# Engineering a nanobody against peptidyl-prolyl cis-trans isomerase C

The target is peptidyl-prolyl cis-trans isomerase C, an enzyme that speeds the isomerization of peptide bonds preceding proline. The site considered here combines strands, loops and helices, presenting both nonpolar side chains and exposed backbone to a 123-residue nanobody (VHH).

Target sequence: MAQATARHILVDSEAKCEELKKAIEGGQDFAEAAKQHSSCPSGRNGGDLGSFGPGQMVPEFDKAVFSGELNTVMGPIKTQFGYHLLEVTSRS

Starting binder sequence: EVQLVESGGRLVRTGGSLRLSCAASGFTVSTYSMGWFRQAPGKEREVVAAINLLRRTPTHASFVKGRFTISRDNAKNTVYLQMNSLKPEDTAVYYCAAEELSSTTDPDTWDYWGQGTQVTVSS

Modelled complex:
């Protein structure tokens, strides 16, 4: 049974999301960016989403997690909650 | 103001069943992530079951093994935990928790908590 772990950052605008993506790709630590900028409480733990299998997350995340590249920041990903950066930290 | 009030905890025998209720006020349960957590003496608080808004299906801890079911009744603004096949190791204080957008089962990412209801399972 496939399982993945991932982390995310939620912000309220696409522009802010793109700014953070560039900063992280340029060397800013993802977990610190999540603590500073994420409007999701998971930001306190570096944006950790925990473990999940296919189909367990909203479709926008599920597609990215199970087809995306490990340890690579993805996004902006739009959900009903705003704009996310997402990084798959493991996949089995 | 967000408030969560658990009820239904009591003493039950091994193999028994129990339904916990969590009455919510100050928000609508269908628009929040909702979860049940438990804490036994000397142990860390741990997830039992959760409905997360970023997840399509409820999450259950591995120790549940199909015995517990989380559900919502939106008309009553209430969340339930149906517990079947109870074991002595299920003895704990059970907490209801809520968060606008919790994406994990880590207790540290949940901001709103009830006072807890004691469940005691005897042999």

All structures and binding outcomes here are computer predictions, not measurements. Residues are numbered sequentially along each chain, without an antibody numbering scheme.

Two binder loops form the starting interface. In CDR2, L53 and L54 rest against target F81, with L54 also touching F61, while L54, R55 and R56 hydrogen-bond to the target's backbone. CDR3 reaches target residues including C40, P41 and L49, and its D111 forms a salt bridge with target R44. Each step makes one substitution in the running best, which is initially the starting design.

## Step 1: T57N

Predicted binding after T57N remains comparable. Binder T57, in CDR2, only grazes target Q56, and asparagine finds no lasting contact. Hydrogen bonds from binder S103, D106 and D108 also disappear, which suggests that they contribute little. The substitution is not kept.

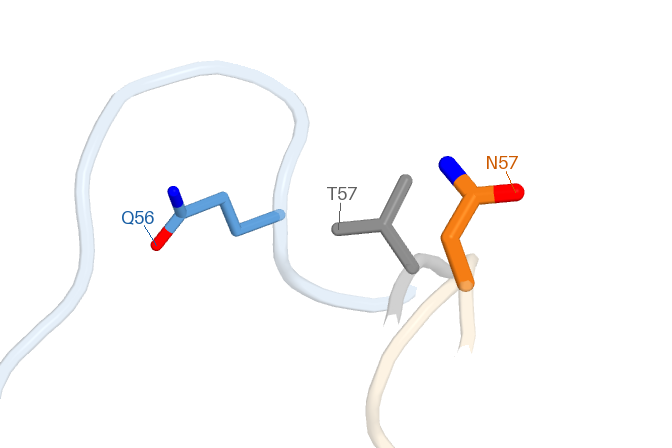
T57N beside target Q56, with the old side chain in gray, the new one in orange and the target in blue. Only one of the repeated predictions is pictured each time, with dashes for its possible hydrogen bonds; some don't hold up in repeat predictions, and the text doesn't count them.

## Step 2: R55N

Bearing R55N, the binder is predicted to bind far less strongly. In CDR2, R55 hydrogen-bonds to the backbone of target L49 and S51 and lies against M57. Asparagine is polar but probably too short to do the same, although the variant cannot be placed reliably on the target. R55 stays.

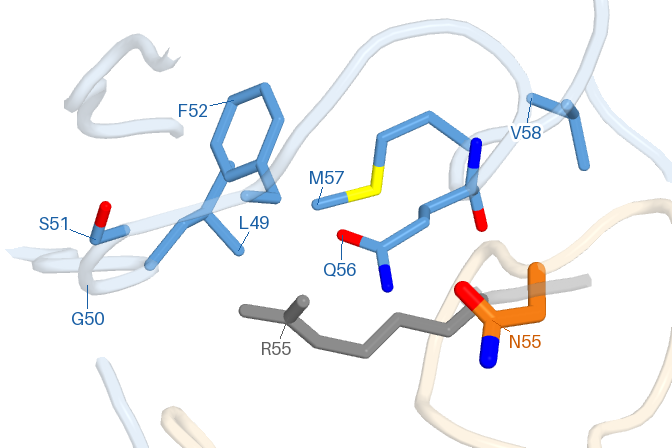
R55N with target L49, S51 and M57.

## Step 3: D106K

With D106K, the modelled association seems to hold. This CDR3 position exchanges a hydrogen bond to target N45 for a salt bridge with target D48. One polar contact may simply compensate for the other, and the running best is unchanged.

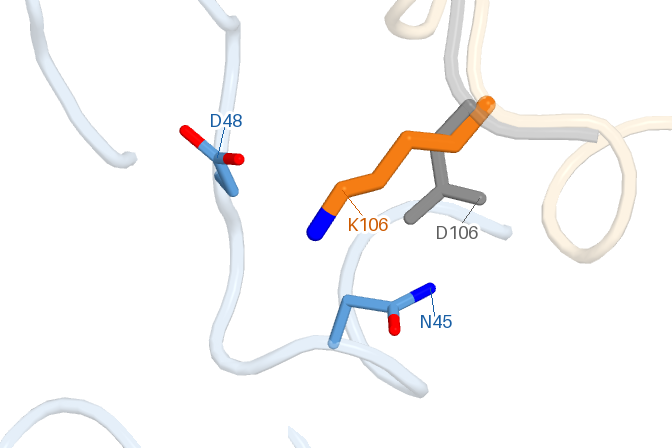
D106K with target N45 and D48.

## Step 4: L101G

According to the prediction, L101G decreases binding. Binder L101, in CDR3, nestles against target C40 and F81. No dependable structure emerges for the variant, but glycine presumably gives up this nonpolar contact and loosens the loop. Leucine is retained.

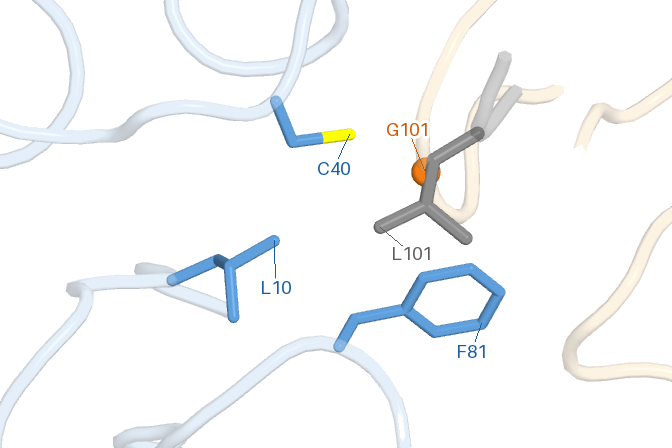
L101G with target L10, C40 and F81.

## Step 5: T57Q

Computed binding by the T57Q variant resembles that of the running best. Despite its longer reach, glutamine does not turn threonine's marginal contact with target Q56 into a stable one. The bond from binder S103 to target H8 again vanishes at no evident cost. T57 stays.

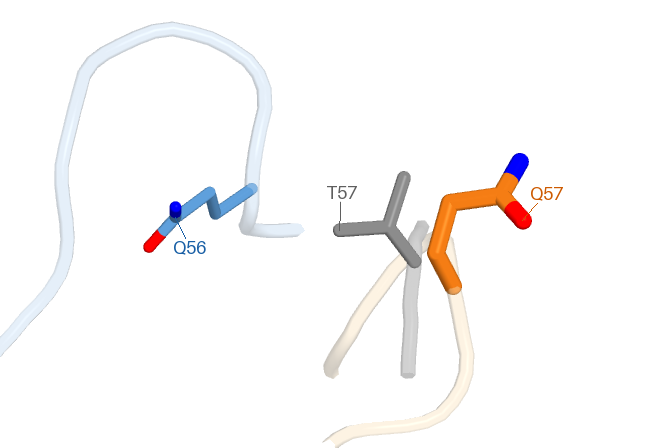
T57Q beside target Q56.

## Step 6: R55S

Against the target, the R55S form is predicted to perform far worse than the running best, and it is discarded. Its binding geometry is uncertain. Serine can donate a hydrogen bond, but it probably cannot reach the backbone of target L49 and S51 or cover M57 as arginine does.

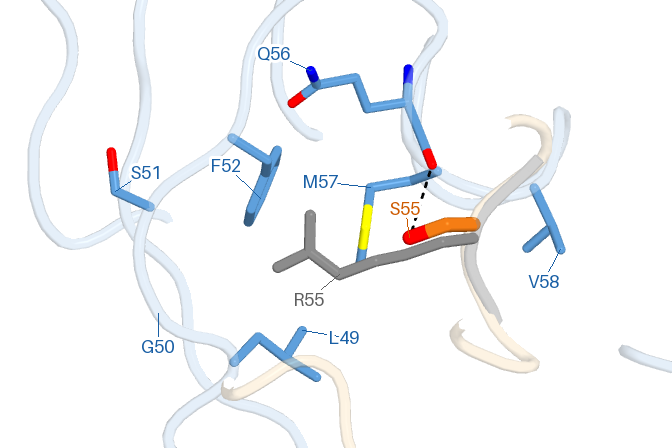
R55S with target L49, S51 and M57.

## Step 7: R56V

Predicted binding after R56V remains about the same. This CDR2 residue loses its packing against target M57, V58 and P59 and leans on Q56 instead, while its main-chain hydrogen bond with Q56 survives. That bond needs no particular side chain, which may explain the tolerance. The substitution is not carried forward.

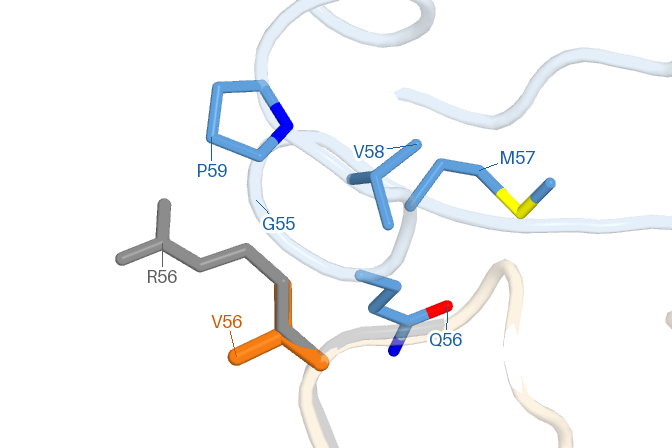
R56V with target Q56, M57, V58 and P59.

## Step 8: T109N

Bearing T109N, the binder is expected to bind with essentially unchanged strength. Asparagine preserves this CDR3 position's contact with target P41 and adds a hydrogen bond to the backbone of S42, while binder S103 loses its bond to target H8. A new surface hydrogen bond often gains little because it replaces one with water. T109 stays.

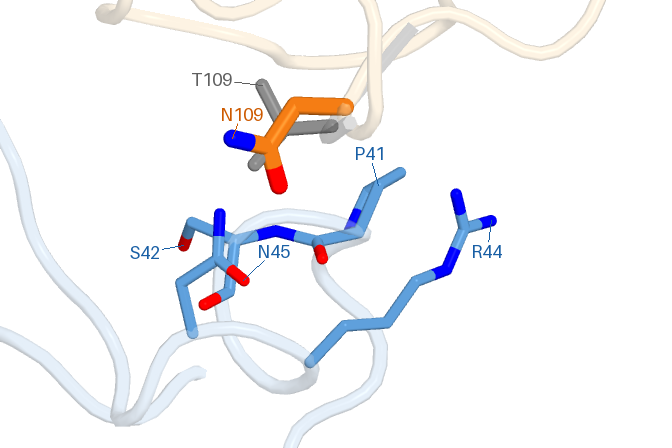
T109N with target P41 and S42.

## Step 9: S103L

With S103L, the modelled association deteriorates. In CDR3, serine's hydrogen bond to target H8 gives way to leucine packing against H8, C40 and L49, and binder L54 gains contact with target V58. These contacts do not explain the decline, since the H8 bond has been lost harmlessly before. Crowding is one possibility, and serine is retained.

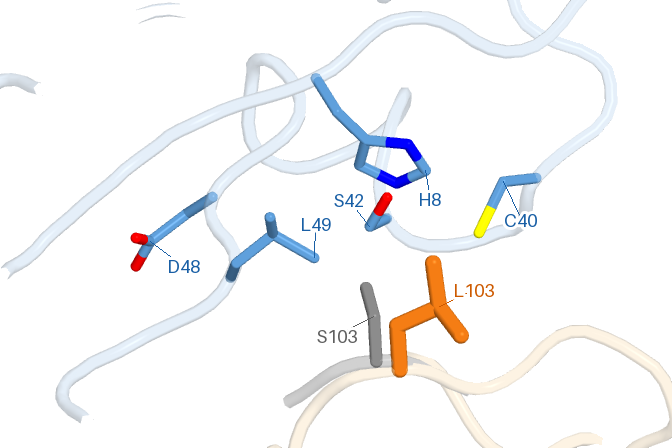
S103L with target H8, C40 and L49.

## Step 10: R55G

According to the prediction, R55G greatly decreases binding. Glycine has no side chain to bond with target L49 and S51 or to cover M57, and the variant has no well-defined placement. The result again points to a need for arginine, which stays.

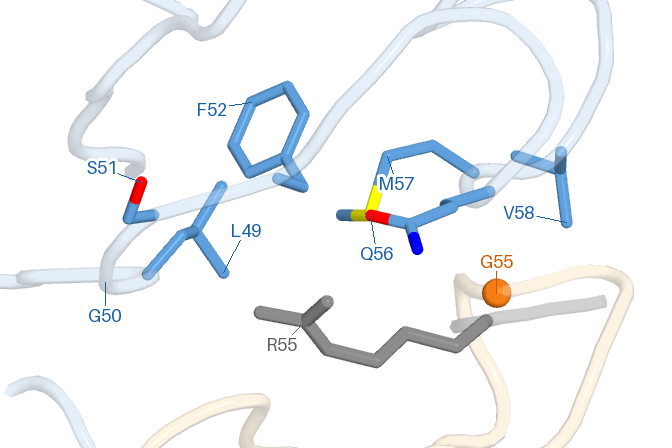
R55G with target L49, S51 and M57.

## Step 11: L53E

Computed binding by the L53E variant trails that of the running best. Binder L53 lies against the aromatic ring of target F81. The variant's contacts are uncertain, but a carboxylate is costly to remove from water and probably suits this nonpolar surface poorly. Leucine is kept.

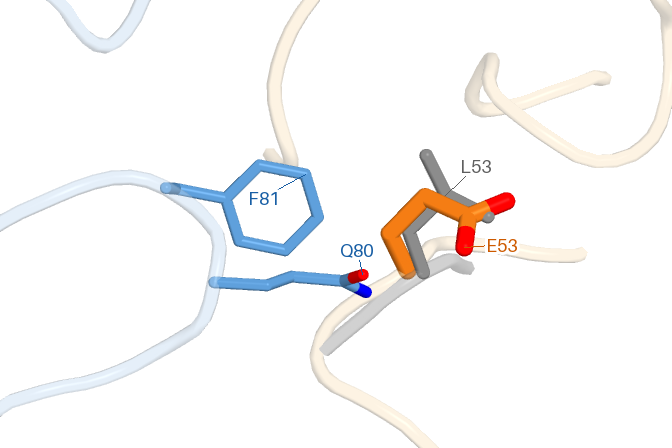
L53E with target Q80 and F81.

## Step 12: L101W

The L101W form is predicted to perform far worse than the running best, and it yields no reliable complex. Tryptophan is hydrophobic but may be too bulky for leucine's place against target C40 and F81. Together with L101G, this suggests a need for intermediate size. L101 stays.

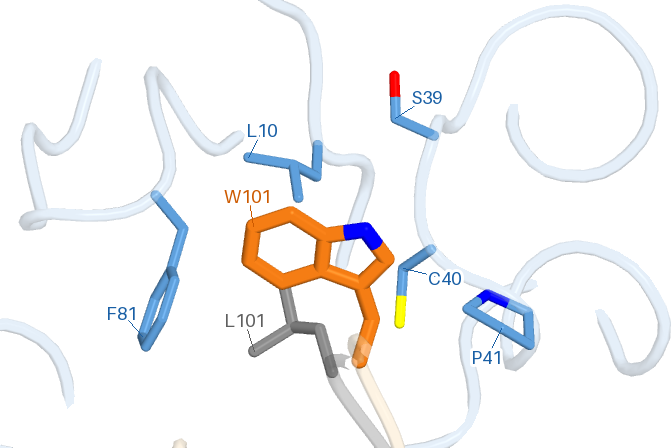
L101W with target L10, C40, P41 and F81.

## Step 13: E99G

Predicted binding after E99G deteriorates. Binder E99, in CDR3, rests on target P41, whereas glycine makes no persistent contact. Elsewhere, binder R56 gains contact with target Q56, and binder S103 loses its bond to H8. Lost packing on the proline or a more flexible loop could account for the decline, and the variant is dropped.

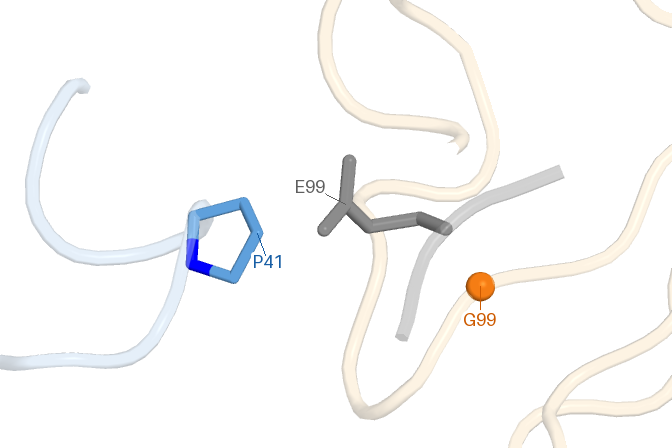
E99G beside target P41.

## Step 14: E99V

Bearing E99V, the binder is predicted to bind more strongly. Valine keeps the contact with target P41, and binder S103 now touches target L49. The new contact of binder R56 with Q56 and the lost bond to H8 also occur with glycine, so they are unlikely to explain the gain. More plausibly, a compact nonpolar side chain suits the proline ring better than a charged one or none. The E99V variant becomes the running best.

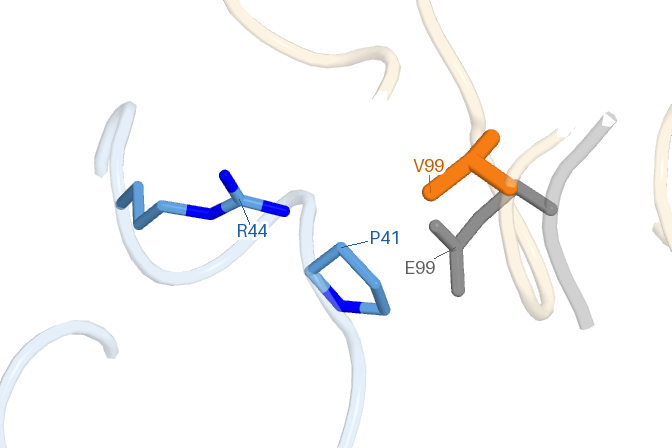
E99V with target P41 and R44.

## Step 15: R55M

With R55M, the modelled association deteriorates sharply, leaving no trustworthy arrangement to inspect. Methionine is long and could in principle cover target M57, but it cannot donate arginine's hydrogen bonds to the backbone of L49 and S51. Length alone therefore appears insufficient, and R55 stays.

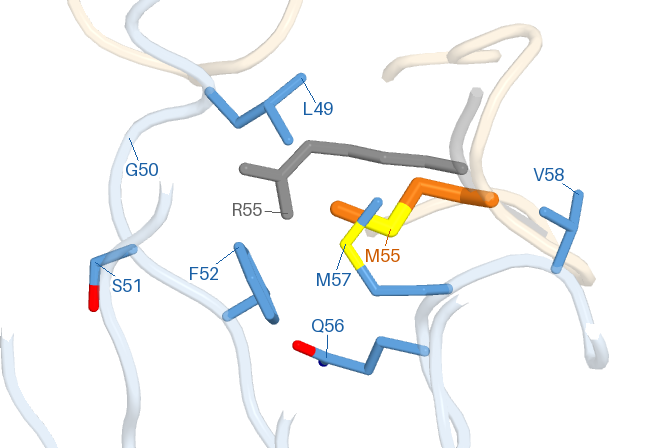
R55M with target L49, S51 and M57.

## Step 16: T104R

According to the prediction, T104R greatly increases binding. In the running best, this CDR3 threonine touches target D48. Arginine extends along D48, L49 and G50 and forms a salt bridge with D48, so complementary charge and broader packing probably both help.

Other binder residues adjust. R55 trades its bond to the backbone of target L49 for one to Q56, S103 shifts its packing from target L49 to M57, and E100 meets target P41. T104R joins E99V in the running best.

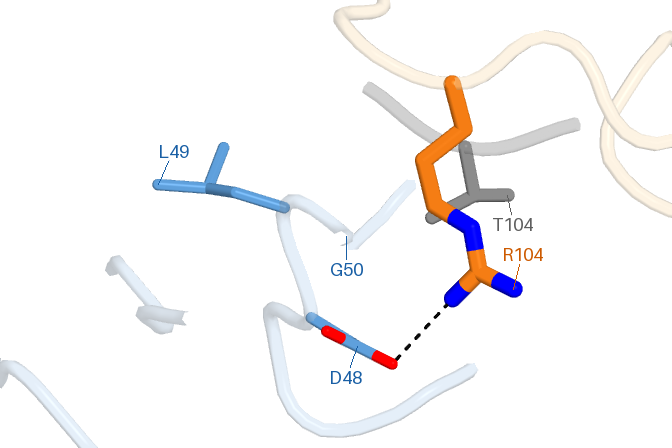
T104R with target D48, L49 and G50.

## Step 17: E100I

Computed binding by the E100I variant falls far behind that of the running best. Like glutamate, isoleucine at this CDR3 position touches target P41. However, binder R55 loses its bond to target Q56 and binder R104 loses contact with G50, while S103 again packs against target L49. The branched side chain may shift the loop, although these changes do not clearly explain so large a loss. E100 stays.

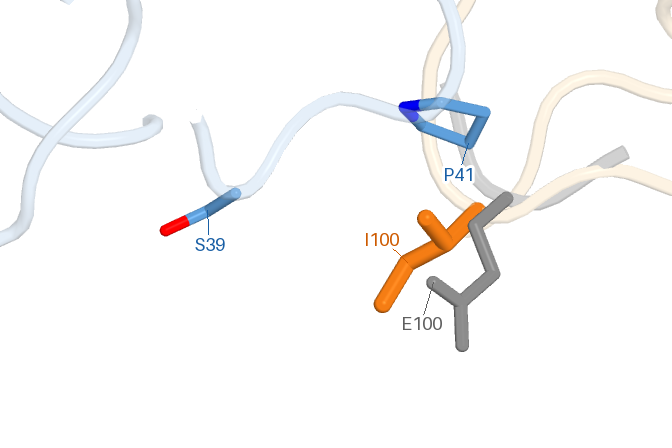
E100I with target S39 and P41.

## What the target favors

The best design overall carries E99V and T104R. It is predicted to bind far better than the starting design, and its interface is modelled with confidence.

Final sequence: EVQLVESGGRLVRTGGSLRLSCAASGFTVSTYSMGWFRQAPGKEREVVAAINLLRRTPTHASFVKGRFTISRDNAKNTVYLQMNSLKPEDTAVYYCAAVELSSRTDPDTWDYWGQGTQVTVSS

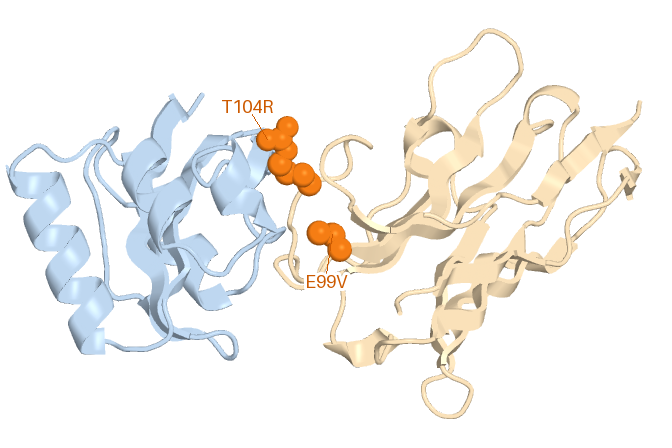
The final complex, with the target in pale blue, the binder in pale orange and the E99V and T104R side chains as orange spheres.

In CDR2, the predictions favor arginine at position 55, where it bonds to target Q56 and the backbone of S51 while lying against M57. Asparagine, serine, glycine and methionine all fare far worse. Leucine suits position 53 beside target F81. Binder L54 and R56 supply main-chain hydrogen bonds, and D111 pairs with target R44, although positions 54 and 111 are untested.

In CDR3, the predictions favor a compact nonpolar valine at 99 against target P41, glutamate at 100, a medium-sized leucine at 101 against target C40 and F81, a small serine at 103, and a long, positive arginine at 104 beside target D48.

The substitutions tried at binder positions 56, 57, 106 and 109 make little predicted difference. The changes to avoid are replacing R55, placing a negative charge at 53, removing the side chain at 99 or 101, and adding hydrophobic bulk at 100, 101 or 103.